# Reshaping a nanobody against a bacterial DUF5655 protein

The starting design is a nanobody whose three binding loops rest on strands and neighbouring loops of a bacterial DUF5655 domain-containing protein.

Target: MSGNGGATAEIESFIAEWAGDTEPMRQWFERFYLQLKELADVELQFAARPGVSYSMRPKHARQKDRDLFAIVDVIDDDPAARWLSVCFYEDMITDPDERGELIPGGLAGSDGYCFDMFEDDEKLAHYLMARIAEAAVSASR

Starting nanobody: QLQLVESGGGLVQAGGSMRLSCAASRNIAGMVSGWHRQAPGKQRELVAKIRLGGTKYADSVKGRFTISRDNTKNTVYLQMNSLKVEDTAVYYCAALDFREFERYWGQGTQVTVSS

Numbering is sequential along each chain. The binder's CDR1 touches target Ile75 and Trp83. In CDR2, Lys49 and Arg51 form salt bridges with target Asp77 and Asp116, respectively, while CDR3 lays hydrophobic side chains against target Val52 and Ile75. Every structure and ranking here reflects a computational prediction of the interface, not a laboratory measurement.

Each mutant is built from and compared with the current lead, initially the starting design.

## Lys56Tyr and Phe101Tyr

Binder Lys56, in CDR2, rests on target Ala81, and Phe101, in CDR3, lies against target Arg49 and Val52.

The mutant ranks better and becomes the current lead. Both tyrosines keep those contacts, and Tyr56 also reaches target Trp83. The added aromatic packing may help, although neither change is tested alone.

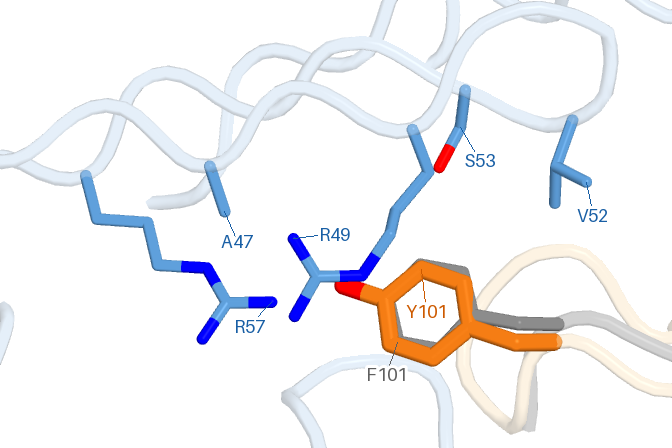
Phe101Tyr is shown near target Arg49, Val52 and Arg57, with the old side chain gray, the new one orange and target residues blue. Each close-up shows one of several predicted models, with close polar atoms joined by dashes; a bond that most other predictions lack is treated as absent in the text.

## Tyr56Leu and Arg99Thr

Binder Tyr56 spans target Ala81 and Trp83, while Arg99, in CDR3, hydrogen-bonds to the backbone of target Gly106.

This pair ranks worse and is set aside. Leu56 only grazes target Ala81, and Thr99 bonds to the backbone of target Gly105 instead. Since a backbone bond survives, the lost aromatic packing is a plausible cost.

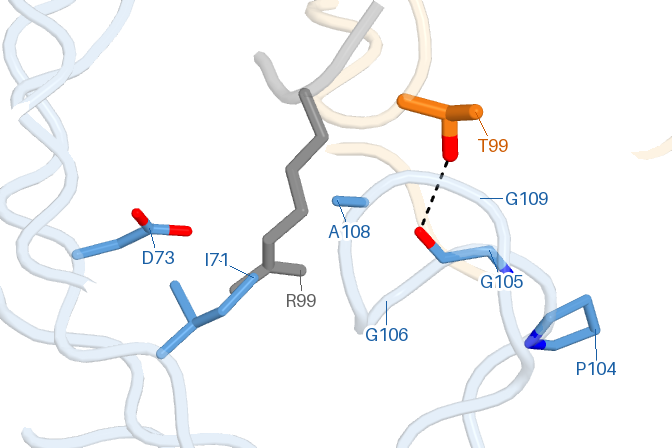
Arg99Thr is shown beside target Pro104, Gly105 and Gly106.

## Phe98Tyr and Arg99Trp

In CDR3, Phe98 contacts target Val52, Ser53, Asp73 and Ile75, and its backbone hydrogen-bonds to that serine. Binder Arg99 meets target Gly106.

The result ranks worse, so the current lead stands. Tyr98 loses target Val52, Ile75 and the backbone bond. Trp99 spreads across target Ile71, Gly105, Gly106 and Ala108 without hydrogen-bonding. Its broader contact apparently fails to offset these losses.

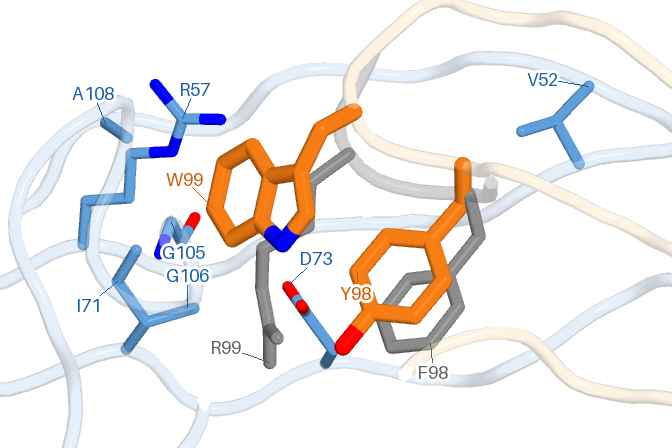
Phe98Tyr and Arg99Trp appear with target Val52, Ile71, Asp73 and Gly106.

## Val32Lys and Gly54Ser

Val32, in CDR1, sits against target Ile75. Gly54, in CDR2, lightly brushes target Trp83 and Phe118.

The mutant ranks far worse and is dropped. It has no reliably predicted placement, so contacts cannot explain the result. Burying a charged lysine against isoleucine could be costly, as could losing glycine's backbone freedom.

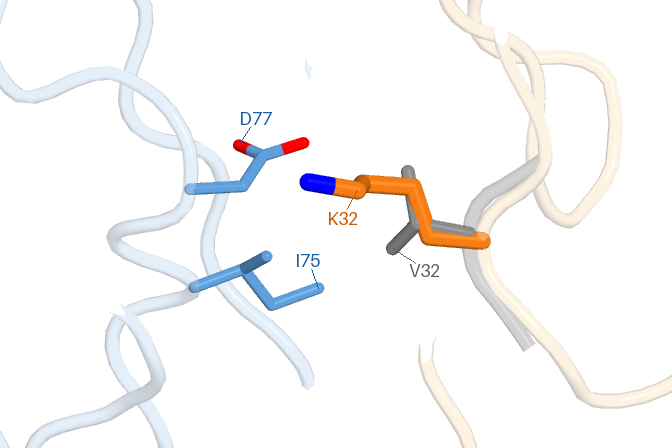
Val32Lys is overlaid on the current lead's pose near target Ile75 and Asp77.

## Tyr56Trp and Phe98Arg

Binder Tyr56 touches target Ala81 and Trp83, and binder Phe98 covers the target patch that includes Val52 and Ile75.

Together these changes rank far worse, and neither is kept. The prediction settles on no dependable arrangement. Arginine may suit the partly hydrophobic patch poorly despite nearby target Asp73, or tryptophan may be too bulky at position 56.

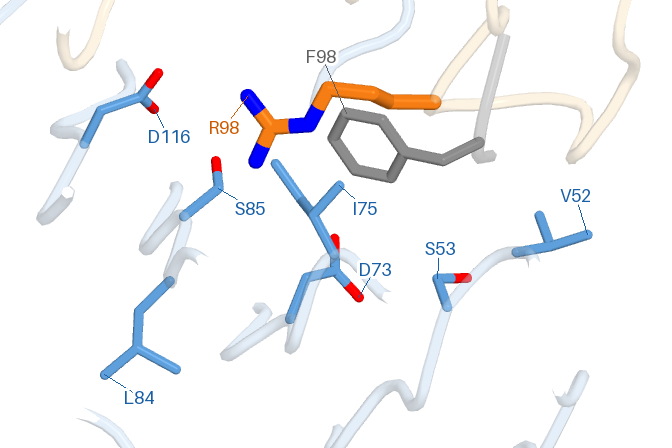
Phe98Arg is superimposed on the current lead's pose among target Val52, Ser53, Asp73 and Ile75.

## Phe98Leu and Arg99Asn

Binder Phe98 lies across target Val52, Ser53, Asp73 and Ile75, while binder Arg99 bonds to the backbone of target Gly106.

This mutant ranks far better and takes over as the current lead. Leu98 retains only target Ile75. Asn99 hydrogen-bonds to the backbone of target Pro104 and rests against Gly105 next to it. Elsewhere, binder Arg51 gains a hydrogen bond to target Ser85. The smaller side chains may let CDR3 seat more comfortably, though their contributions cannot be separated.

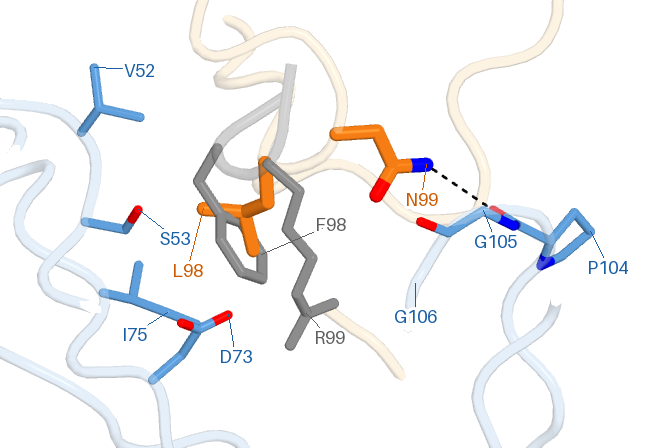
Phe98Leu and Arg99Asn are drawn with target Ile75, Pro104, Gly105 and Gly106.

## Gly30Tyr and Ser33Thr

Both positions lie in CDR1. Gly30 scarcely reaches target Ile103, and Ser33 makes no consistent target contact.

The pair ranks better, and both changes enter the current lead. Tyr30 lies against target Ile103 and Pro104, while Thr33 still lacks a steady partner. The ring probably covers an available hydrophobic surface, although binder Leu52 loosens its contact there and an indirect contribution from Thr33 remains possible.

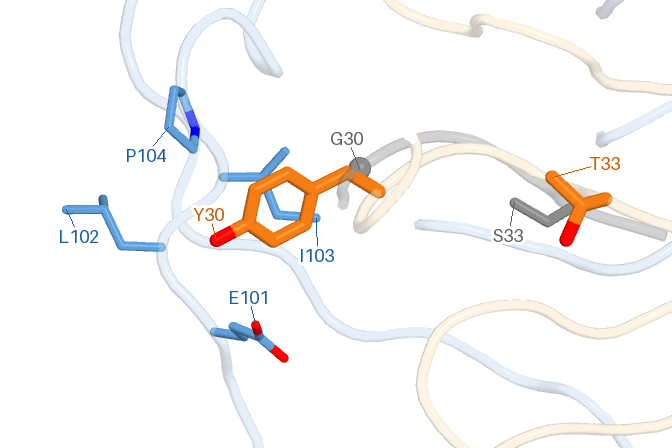
Gly30Tyr and Ser33Thr are shown with the target segment from Glu101 to Pro104.

## Tyr56Val and Tyr101Ile

Binder Tyr56 contacts target Ala81 and Trp83. In the current lead, Tyr101 rests on target Arg49 and Val52 and hydrogen-bonds to target Arg57.

Ranking far worse, this mutant is discarded. Val56 touches only target Trp83, and Ile101 keeps its packing partners but loses the hydrogen bond. Branched aliphatic side chains seem to lack the reach or polarity that the tyrosines supply.

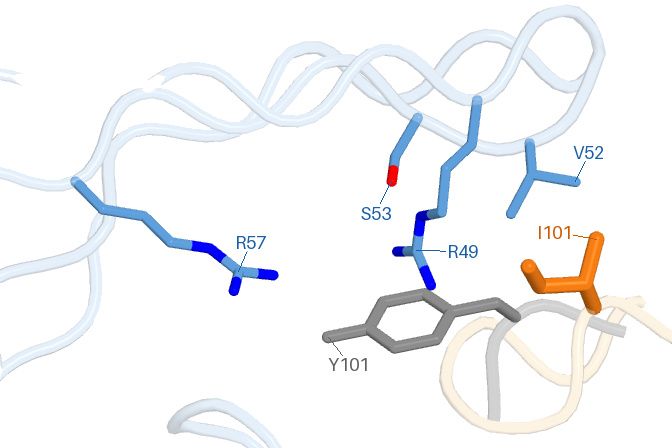
Tyr101Ile appears beside target Arg49, Val52, Ser53 and Arg57.

## Arg51Asn and Asn99Met

Binder Arg51 forms its salt bridge with target Asp116 and lies against target Trp83 and Phe118. Binder Asn99 bonds to the backbone of target Pro104.

The combination ranks far worse and is not retained. No trustworthy pose emerges, leaving the cause uncertain. Asparagine lacks the charge for a salt bridge and methionine's side chain cannot donate a hydrogen bond, so both polar anchors may be lost.

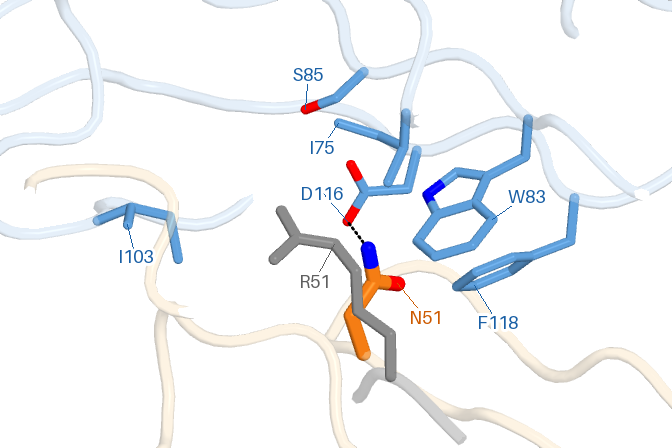
Arg51Asn is drawn with target Trp83, Asp116 and Phe118.

## Leu52Gly and Leu96Ile

Leu52, in CDR2, now only skims target Glu101, Ile103 and Asp116. Leu96, in CDR3, presses against target Val52 and Asp77.

The mutant ranks far worse, leaving the current lead in place. Ile96 keeps the same partners and Gly52 grazes target Glu101, so local contacts explain little. Binder Tyr30 and Val32 lose target Ile103 and Ile75, respectively, suggesting that added flexibility or altered branching disturbs the wider fit.

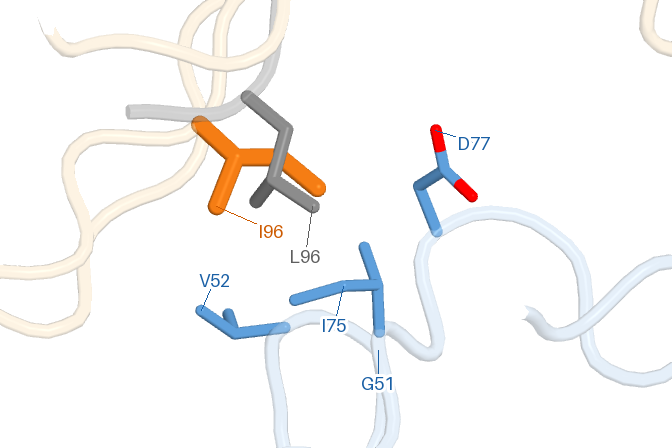
Leu96Ile is shown among target Gly51, Val52, Ile75 and Asp77.

## Lys49Ile and Tyr101Trp

Binder Lys49 pairs with target Asp77, hydrogen-bonds to the backbone of target Ala81 and touches target Trp83. Binder Tyr101 engages target Arg49, Val52 and Arg57.

These changes rank far worse and are left behind. The nanobody shifts, with Ile49 touching only target Trp83 and Trp101 lying against the two target arginines without a hydrogen bond. The missing polar interactions probably matter, even though binder His36 now bonds to target Asp77.

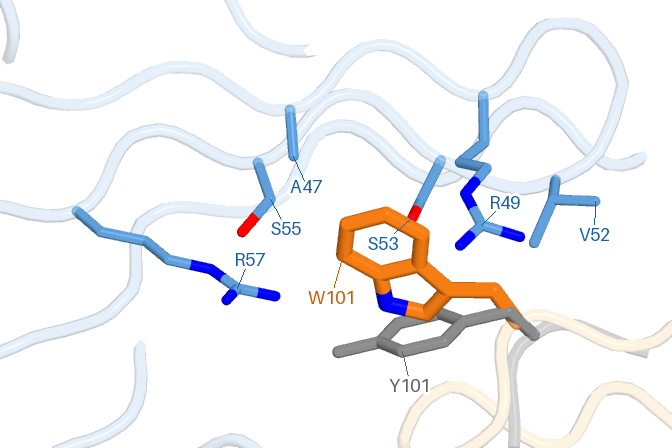
Tyr101Trp appears with target Arg49, Val52 and Arg57.

## Tyr30Phe and Tyr101Arg

Binder Tyr30 covers target Ile103 and Pro104, while binder Tyr101 lies on target Arg49 and Val52 and bonds to target Arg57.

The resulting design ranks far worse and is dropped. Phe30 preserves the ring's contacts. Arg101 keeps its packing partners but loses the hydrogen bond and brings positive charge close to target Arg49. Repulsion is a likely explanation, though the change at position 30 could contribute.

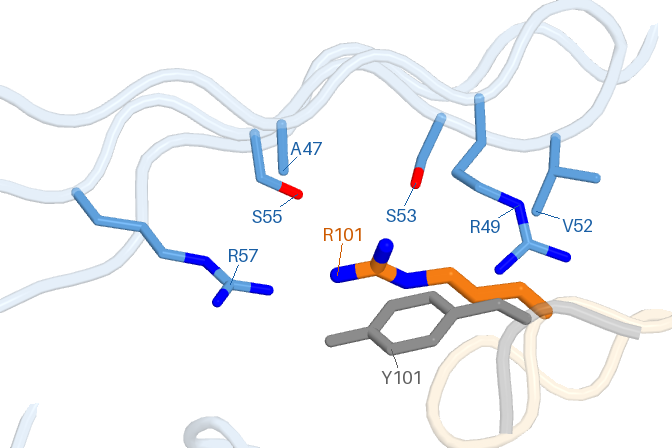
Tyr101Arg is drawn near target Arg49, Val52 and Arg57.

## Arg51Asn and Tyr101Glu

Binder Arg51 pairs with target Asp116 beside target Trp83 and Phe118. Binder Tyr101 meets target Arg49, Val52 and Arg57.

This mutant ranks far worse, and the current lead holds. Asn51 hydrogen-bonds to target Asp116 but gives up the salt bridge and target Phe118. Glu101 gains a salt bridge with target Arg49 while losing the bond to target Arg57. The new charge pair apparently cannot replace what arginine and tyrosine provide together.

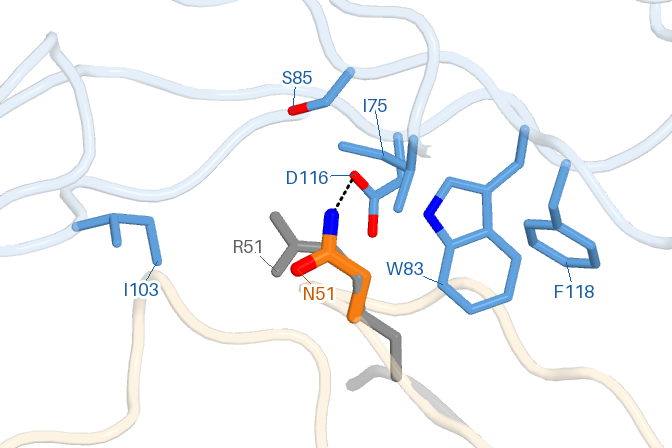
Arg51Asn is shown near target Trp83, Ser85, Asp116 and Phe118.

## Leu96Ala and Tyr101His

Binder Leu96 and Tyr101 both touch target Val52. The leucine also meets target Asp77, and the tyrosine target Arg49 and Arg57.

The pair ranks far worse and is not carried forward. Ala96 hardly reaches target Asp77, and His101 contacts and hydrogen-bonds to target Arg49 alone. Neither now covers target Val52, a plausible source of the decline.

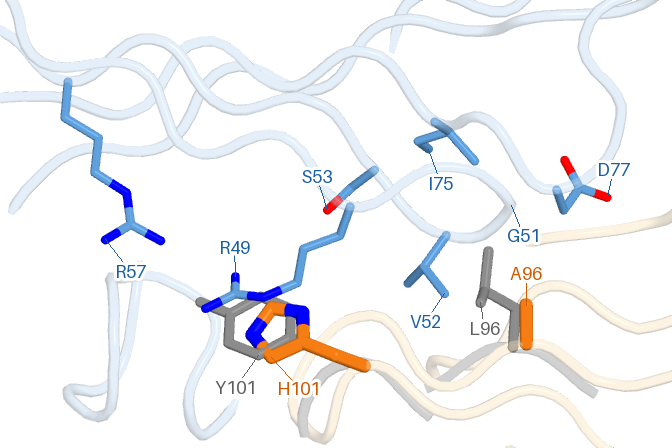
Leu96Ala and Tyr101His appear with target Arg49, Val52, Arg57 and Asp77.

## Arg51Leu and Leu98Ile

Binder Arg51 contacts target Trp83, Asp116 and Phe118, and binder Leu98 rests on target Ile75.

The mutant ranks far worse and is set aside. In an altered pose, Leu51 touches target Ile75 and Trp83, while Ile98 moves onto target Val52 and Ser53 and bonds through its backbone to target Arg49. Losing the salt bridge may allow this slippage, and the different branching at position 98 may add to it.

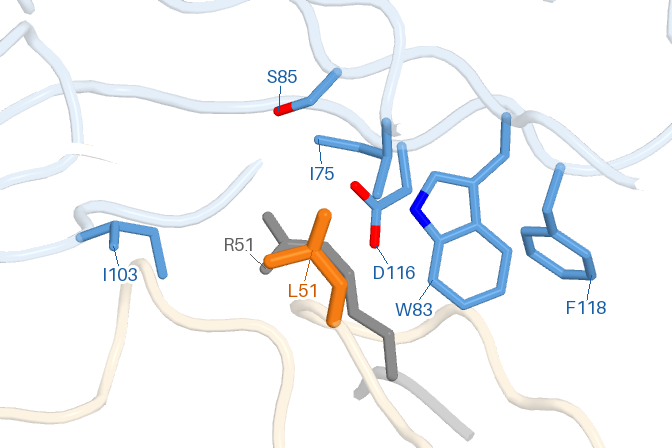
Arg51Leu is drawn among target Ile75, Trp83, Asp116 and Phe118.

## The final design and what the target favors

The best design combines Gly30Tyr, Ser33Thr, Lys56Tyr, Phe98Leu, Arg99Asn and Phe101Tyr. It ranks far better than the start, and its interface is predicted with confidence.

Final nanobody: QLQLVESGGGLVQAGGSMRLSCAASRNIAYMVTGWHRQAPGKQRELVAKIRLGGTYYADSVKGRFTISRDNTKNTVYLQMNSLKVEDTAVYYCAALDLNEYERYWGQGTQVTVSS

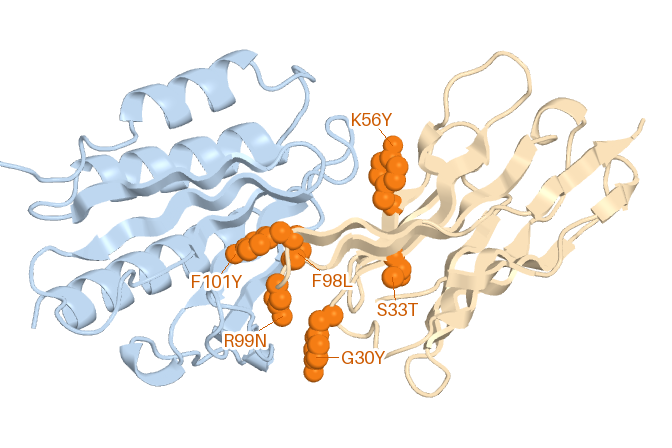
The final complex shows the target in pale blue and the binder in pale orange, with side chains that differ from the start as orange spheres.

The predictions favor positive anchors at binder Lys49 and Arg51, facing target Asp77 and Asp116. They also favor moderately sized hydrophobic residues, binder Val32, Leu96 and Leu98, over target Val52 and Ile75, with binder Asn99 bonding to the backbone of target Pro104. Tyrosines complete the interface: binder position 30 against target Ile103 and Pro104, position 56 against target Ala81 and Trp83, and position 101 against target Arg49, Val52 and Arg57.

Because the changes come in pairs, individual preferences remain inferences. The predictions argue against neutralizing either anchor, placing positive charge at binder positions 32, 98 or 101, enlarging positions 98 and 99 together, trimming binder Leu52 or Leu96, or replacing the tyrosines at 56 and 101.